# Mutating a minibinder against a DUF4375 domain-containing protein

The target is a DUF4375 domain-containing protein from Bacteroidota, possibly a single domain of the full protein. Its binding site combines helices rich in aromatic residues and leucines with neighbouring strands and loops.

Target sequence: MNLLLPTHATSNLGIRLNLKLIVYLKDPEKVLKLNDSIYYTSWKDYFYNLLLHNYFFPDTAYELIGFTKDNDILYCIVQQVYVAITENTDLNQVKTFLTQNGFENNRNNDYISPELGIILEDLHDENVLTRNEILYFIDTVFYLTEKFWAEE

The starting design is a 93-residue minibinder that meets this site with its second and third helices.

Starting sequence: MSRREEIIEDMRERIREFIEDMRKMGERHDFEDRFLAMLGAILRRFIYANVDYDDDDDDDYEELEELREDFLEIMKEMRHFFRKLDKYRKKRR

This is the structural model for those sequences.
């Protein structure tokens, strides 16, 4: 499987279910990520995470490239810009930014948007990178709650 | 045209219609339309890759119809999802 080129020809890559693999394209400005949705109840929930990520953090938006199978395990292939770190991420700055955008810190690094009814979990300095004093959210975990679907 | 091919063409047409509907609602969010269009095309291709056509059992055709129905329900739910986000964005502007 030529993972870097989601083409008509496919080759097999041995990607484990619970591993995230960042694979650099020939274009150094982008990376490919493979995910088997093991952290979500369904592929649908994983796709909602991608869509919520792109809604809130368009600077690091995911592009859905395709799917591949390895040893009967289905993987979703997404593409995202590569962010070269210039400094360590200040989690207080992350909290300030999210609070200004309608999120409330529940516990540790978990956030909730009570108005929209969504949860943003497990934000840490490996999921939010800093380049030239700008925060880049590169690996977010969103969940929808029943409030999101409730009629207004 | 075979029955399998008829189901595929029907799925393609319904996916195209869904994309057009989403594009109408989310014109300000071109990415969402492209994402849904690509998702639909990839899911259709995935369905075909995982269904054994050589089986003479009519259950294969019933399975394909069930997958089509499930896919259409997912797209309907995603249309609702984007409508909620669009309302939220308008409120905060």
């Amino acid at each position: 499987m030529n993972l870097l080129l989601p083409t008509h020809a496919t080759s097999n890559l041995g990607i484990r279910l619970n591993l995230k693999l960042i694979v650099y394209l020939k274009d150094p400005e982008k990376v490919l990520k493979l995910n088997d949705s093991i952290y979500y109840t369904s592929w649908k929930d994983y796709f909602y995470n991608l869509l919520l990520h792109n809604y809130f953090f368009p600077d690091t938006a995911y592009e859905l490239i395709g799917f591949t199978k390895d040893n009967d395990i289905l993987y979703c292939i997404v593409q995202q810009v590569y962010v070269a770190i210039t400094e360590n991420t200040d989690l207080n700055q992350v909290k300030t930014f999210l609070t200004q955008n309608g999120f409330e810190n529940n516990r540790n690094n978990d956030y909730i948007s009570p108005e929209l009814g969504i949860i943003l979990e497990d934000l840490h300095d490996e999921n939010v990178l800093t380049r030239n004093e700008i925060l880049y959210f590169i690996d977010t975990v969103f969940y929808l709650t029943e409030k999101f679907w409730a009629e207004e | 045209m075979s029955r399998r091919e008829e189901i595929i063409e029907d799925m393609r047409e319904r996916i195209r219609e869904f994309i057009e509907d989403m594009r109408k609602m989310g014109e300000r969010h071109d990415f969402e339309d492209r994402f849904l269009a690509m998702l639909g095309a990839i899911l259709r291709r995935f369905i075909y890759a995982n269904v054994d056509y050589d089986d003479d059992d009519d259950d294969d055709y019933e399975e394909l119809e069930e997958l089509r129905e499930d896919f259409l329900e997912i797209m309907k739910e995603m249309r609702h999802f984007f409508r909620k986000l669009d309302k939220y964005r308008k409120k905060r502007r």

All structures and outcomes here are computed, not measured, and come from assessing the interface of a predicted complex. Each variant adds a mutation to the template, the best binder so far, and is compared with it.

## 1. Leucine 85 to valine

The leucine 85 to valine variant is predicted to underperform the template in binding. Binder Leu85, on helix 3, rests against target Leu52, Tyr55 and Leu116, whereas the valine variant cannot be placed reliably on the target. Valine is shorter and less suited to helices, either of which may matter. Leu85 stays.

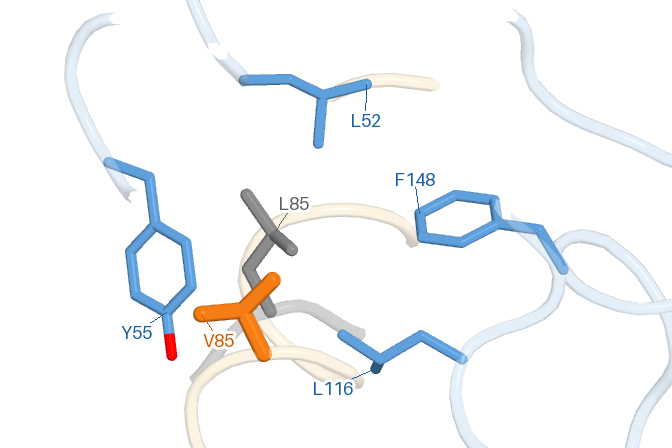
Leucine 85 to valine, with the old side chain in gray, the new one in orange, and target Leu52, Tyr55, Leu116 and Phe148 in blue. These views use one predicted model apiece and draw its polar contacts as dashes; only those that persist from model to model count as bonds in the text.

## 2. Isoleucine 42 to valine

With isoleucine 42 changed to valine, the binder's hold is expected to stay about the same. Ile42, on helix 2, touches target Leu64 and Phe67, while valine touches target Gly66 and Phe67. The smaller hydrophobic side chain seems to serve this strand about equally well. The mutation is not carried forward.

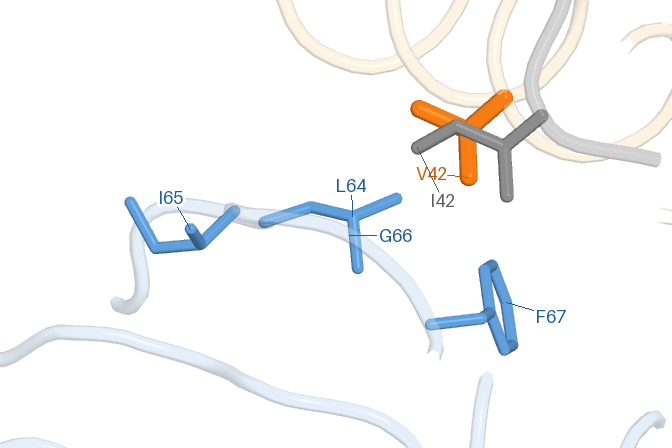
Isoleucine 42 to valine beside target Leu64, Ile65, Gly66 and Phe67.

## 3. Methionine 38 to phenylalanine

Following the mutation of methionine 38 to phenylalanine, predicted binding is enhanced. Met38, on helix 2, contacts target Leu64. Phenylalanine keeps that contact and adds target Ile65 as the binder shifts position. A broad, rigid ring plausibly covers this hydrophobic strand better than a flexible chain does. This variant becomes the template.

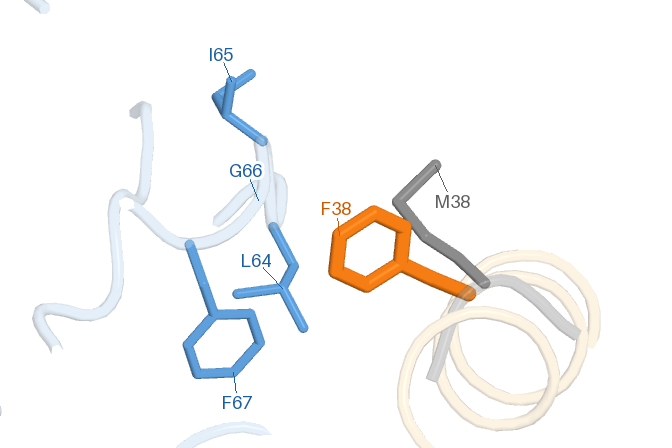
Methionine 38 to phenylalanine beside target Leu64, Ile65, Gly66 and Phe67.

## 4. Leucine 85 to glutamine

For the leucine 85 to glutamine variant, modelled binding strength shrinks sharply. In this template Leu85 only grazes target Leu52, Tyr55, Leu116 and Phe148, yet glutamine leaves the binder's placement uncertain. A polar amide is probably a poor match for these largely nonpolar neighbours. The template is unchanged.

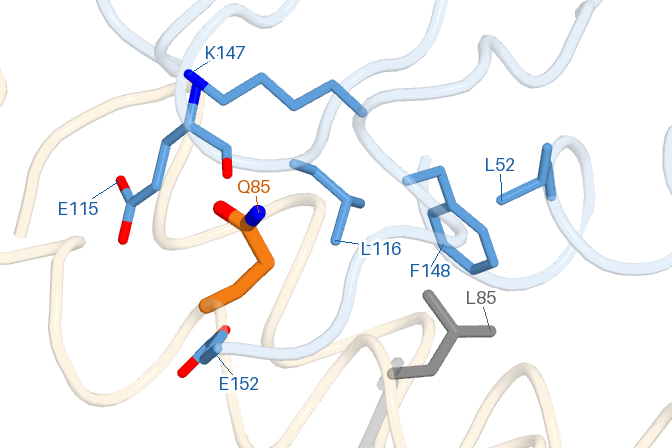
Leucine 85 to glutamine, overlaid on the template's pose, near target Leu52, Glu115, Leu116 and Phe148.

## 5. Phenylalanine 31 to methionine

As for phenylalanine 31 to methionine, computed binding is essentially unaffected. Phe31, on helix 2, lies against target Asn54 and Tyr55, while methionine makes no lasting contact. This template apparently tolerates losing the ring's contacts, but nothing is gained and Phe31 stays.

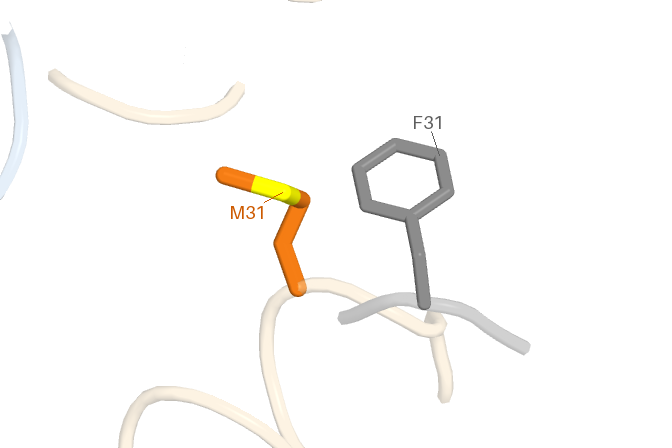
Phenylalanine 31 to methionine, with the old binder overlaid on the new pose and no target residue near enough to draw.

## 6. Methionine 78 to alanine

The methionine 78 to alanine variant roughly parallels the template in predicted binding. Met78, on helix 3, leans on target Tyr48, and the much shorter alanine has no consistent target partner. That contact appears to contribute little in this template. Met78 is retained.

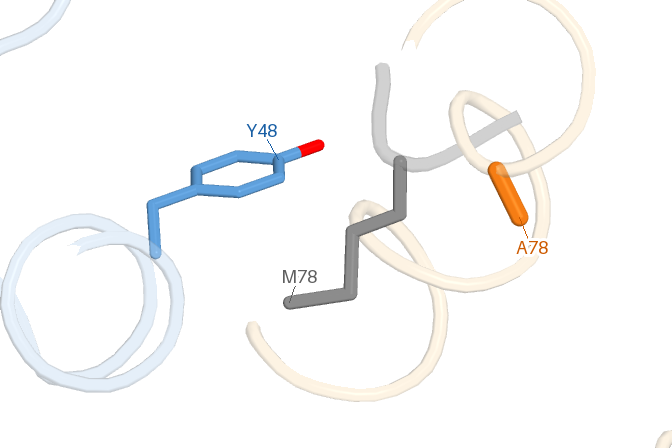
Methionine 78 to alanine beside target Tyr48.

## 7. Leucine 85 to lysine

With leucine 85 changed to lysine, the binder's hold is expected to loosen greatly. Leucine brushes target Leu52, Tyr55, Leu116 and Phe148, but with lysine no dependable arrangement of the complex emerges. A likely reason is the cost of bringing a charge into a hydrophobic patch. The template keeps leucine.

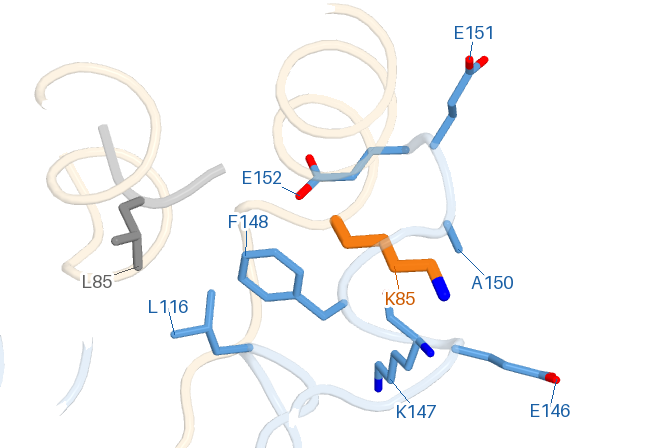
Leucine 85 to lysine, overlaid on the template's pose, near target Leu116, Lys147, Phe148 and Glu151.

## 8. Leucine 85 to proline

Following the mutation of leucine 85 to proline, predicted binding is greatly reduced. Leucine's light contacts with the same target patch again give way to an uncertain placement. Proline lacks a backbone amide hydrogen and may disrupt the end of helix 3. Together with valine, glutamine and lysine, it suggests that the position needs leucine's combination of reach, hydrophobicity and helix preference. The variant is dropped.

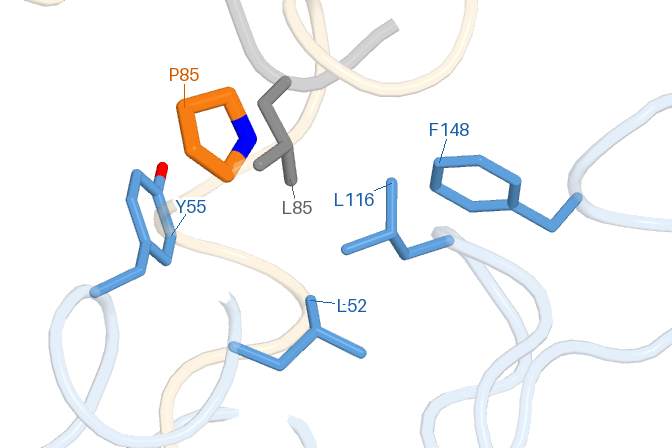
Leucine 85 to proline, overlaid on the template's pose, near target Leu52, Tyr55, Leu116 and Phe148.

## 9. Leucine 64 to tyrosine

For the leucine 64 to tyrosine variant, modelled binding strength grows substantially. This position is on the binder's helix 3 and is distinct from target Leu64. Neither leucine nor tyrosine stays in contact with the target, but the binder settles differently: its Phe38 gains target Tyr62 and Glu63, and its Leu39 gains target Leu51.

The effect therefore looks indirect, perhaps a change in how the helices sit together, although the contacts do not show how tyrosine causes it. This variant becomes the template, carrying both Phe38 and Tyr64.

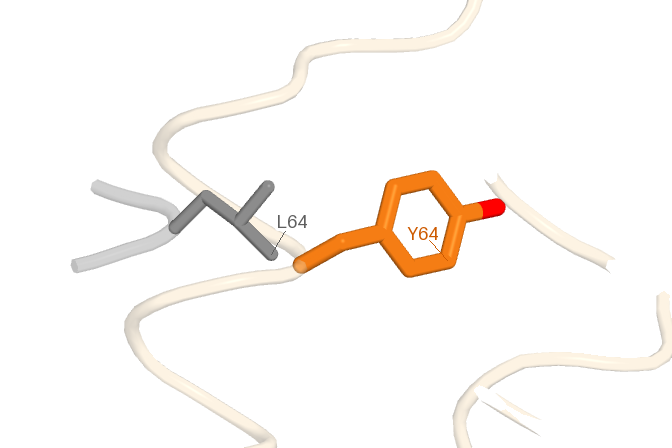
Binder leucine 64 to tyrosine, with no target residue near enough to draw.

## 10. Phenylalanine 31 to methionine

When phenylalanine 31 to methionine is made in the new template, computed binding suffers badly. Phe31 now rests on target Tyr55, and methionine again finds no stable partner. The same mutation was neutral in variant 5, so the arrangement that comes with binder Tyr64 seems to depend more on this ring. Tolerance in one template need not transfer to the next. Phe31 stays.

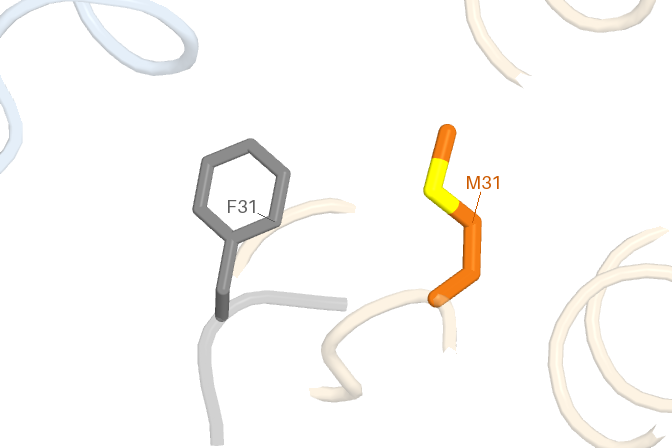
Phenylalanine 31 to methionine, with the old binder superimposed on the new pose and no target residue within drawing range.

## 11. Arginine 45 to glycine

The arginine 45 to glycine variant is predicted to bind far less well than the template. Arg45, on helix 2, lies along target Leu64 and Phe67 and hydrogen-bonds to the backbone of target Ile65. Glycine only skims Phe67. Binder Phe38 also loses target Tyr62 and Glu63, and binder Phe46 loses target Phe47.

Arginine appears to suit this strand by pairing a long nonpolar stem with a hydrogen-bonding tip. Glycine offers neither and may also destabilize the helix. Arg45 is kept.

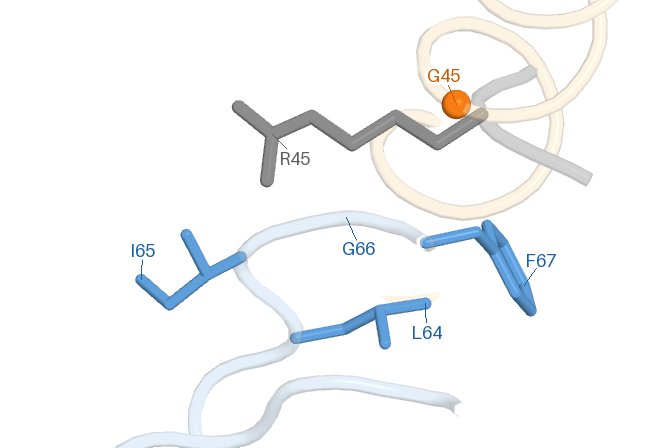
Arginine 45 to glycine beside target Leu64, Ile65, Gly66 and Phe67.

## 12. Phenylalanine 35 to histidine

With phenylalanine 35 changed to histidine, the binder's hold is expected to loosen markedly. Phe35, on helix 2, sits against target Leu51, while histidine instead touches target Asn54 and hydrogen-bonds to its backbone. Binder Phe82 picks up Leu51, but binder Phe46 loses target Leu74 and binder Tyr88 loses target Tyr55. The new hydrogen bond apparently cannot repay the lost hydrophobic packing. Phe35 remains.

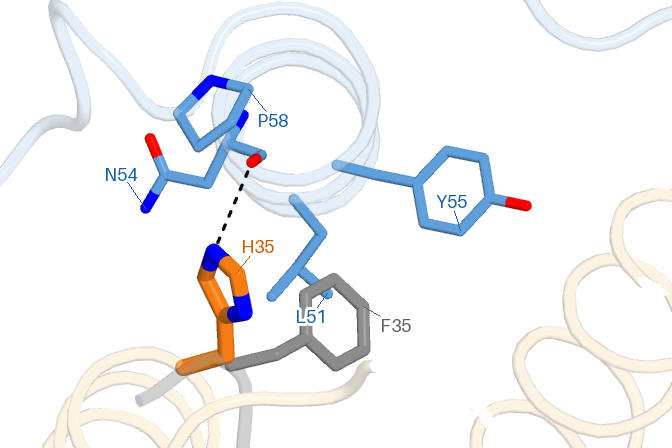
Phenylalanine 35 to histidine beside target Leu51, Asn54, Tyr55 and Pro58.

## 13. Isoleucine 74 to leucine

Following the mutation of isoleucine 74 to leucine, predicted binding is strongly reduced. Ile74, on helix 3, has no persistent target contact in this template. Leucine reaches target Lys44, but the binder moves and its Phe38 loses target Leu50, Leu51 and Tyr62. A small change in branching seems to buy a local contact at the expense of more valuable ones on helix 2. Ile74 stays.

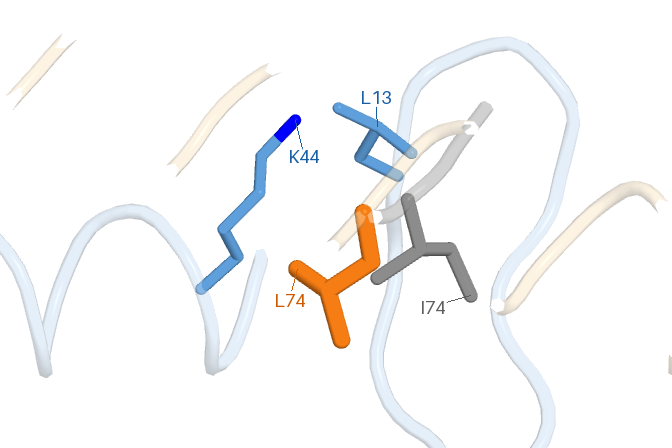
Isoleucine 74 to leucine, with the old binder overlaid on the new pose, near target Leu13 and Lys44.

## 14. Arginine 89 to tryptophan

For the arginine 89 to tryptophan variant, modelled binding strength shrinks considerably. Both side chains, near the end of helix 3, contact target Tyr55. Elsewhere, binder His80 gains a hydrogen bond to the backbone of target Trp149, and binder Phe46 loses target Leu74. These modest changes do not explain so large a drop. Arg89 is retained.

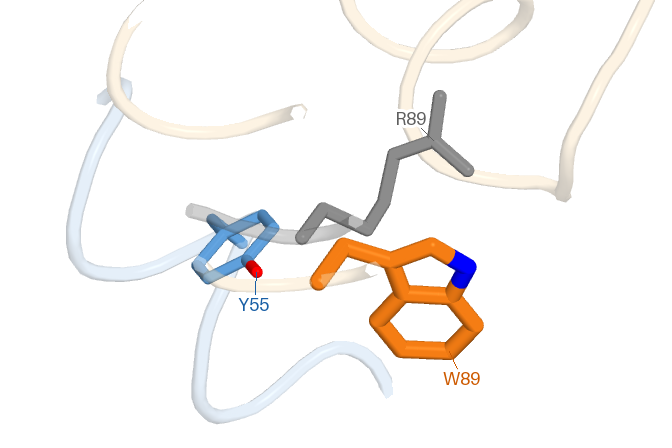
Arginine 89 to tryptophan beside target Tyr55.

## 15. Phenylalanine 31 to serine

In the case of phenylalanine 31 to serine, computed binding suffers heavily. Phe31 touches target Tyr55, whereas the small, polar serine keeps no regular target contact. The binder shifts, separating its Phe38 from target Tyr62 and Glu63 and its Leu39 from target Leu51. These are the contacts that arrived with binder Tyr64, which suggests that Phe31 helps maintain that arrangement. The variant is dropped.

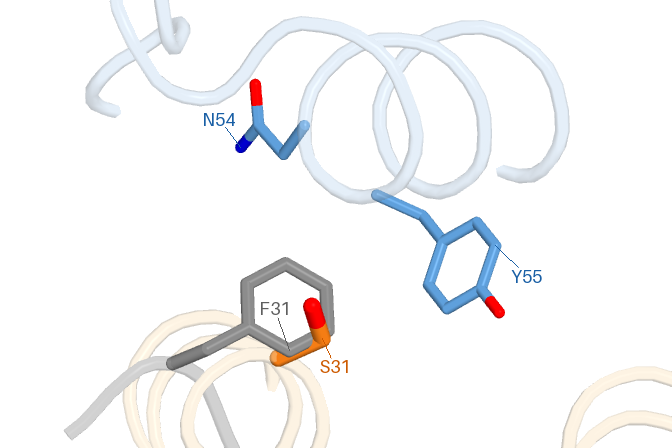
Phenylalanine 31 to serine beside target Asn54 and Tyr55.

## The resulting design

The best design is variant 9, which combines methionine 38 to phenylalanine with leucine 64 to tyrosine. It is predicted to bind far better than the starting design, and its interface is modelled with confidence.

Final sequence: MSRREEIIEDMRERIREFIEDMRKMGERHDFEDRFLAFLGAILRRFIYANVDYDDDDDDDYEEYEELREDFLEIMKEMRHFFRKLDKYRKKRR

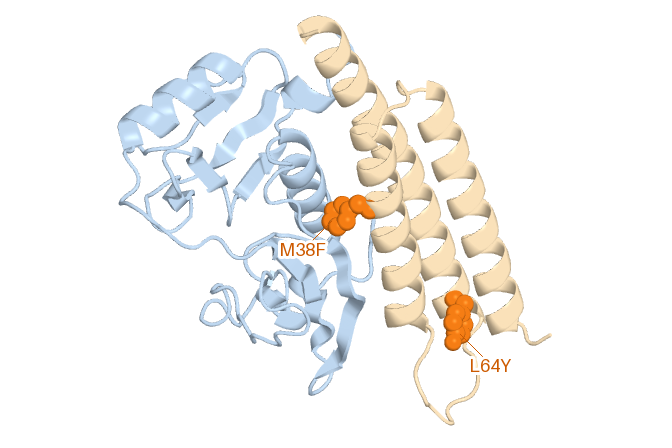
The final complex, with the target in pale blue, the binder in pale orange, and the mutated binder residues Phe38 and Tyr64 as orange spheres.

## What this target wants from a binder

On helix 2, the predictions favor a hydrophobic face rich in aromatic rings. Binder Phe31 meets target Tyr55, binder Phe35 and Leu39 meet target Leu51, and binder Phe38 spans target Leu50, Leu51, Tyr62, Glu63 and Leu64. Position 42 accepts isoleucine or valine, at least in the starting design. Position 45 favors arginine, which covers the target strand and bonds to its backbone. Binder Phe46, never mutated, contacts target Trp43, Phe47, Phe67 and Leu74.

On helix 3, the predictions favor leucine at 85, against target Leu52 and Tyr55, and arginine over tryptophan at 89. Other prominent contacts are modelled but untested. Binder Phe81 sits among target Tyr48, Leu51, Leu52, Leu144, Phe148 and Trp149, and binder Tyr88 covers the area around target Tyr55 and Leu116. Binder Glu77 forms a salt bridge with target Lys44 and a hydrogen bond with target Tyr48, while binder Lys84 bonds to the backbone of target Phe148 and Ala150.

The predictions also favor binder Tyr64 and Ile74, although neither consistently touches the target in the final design. They disfavor valine, glutamine, lysine or proline at 85, histidine at 35, glycine at 45, leucine at 74 and, once Tyr64 is present, methionine or serine at 31.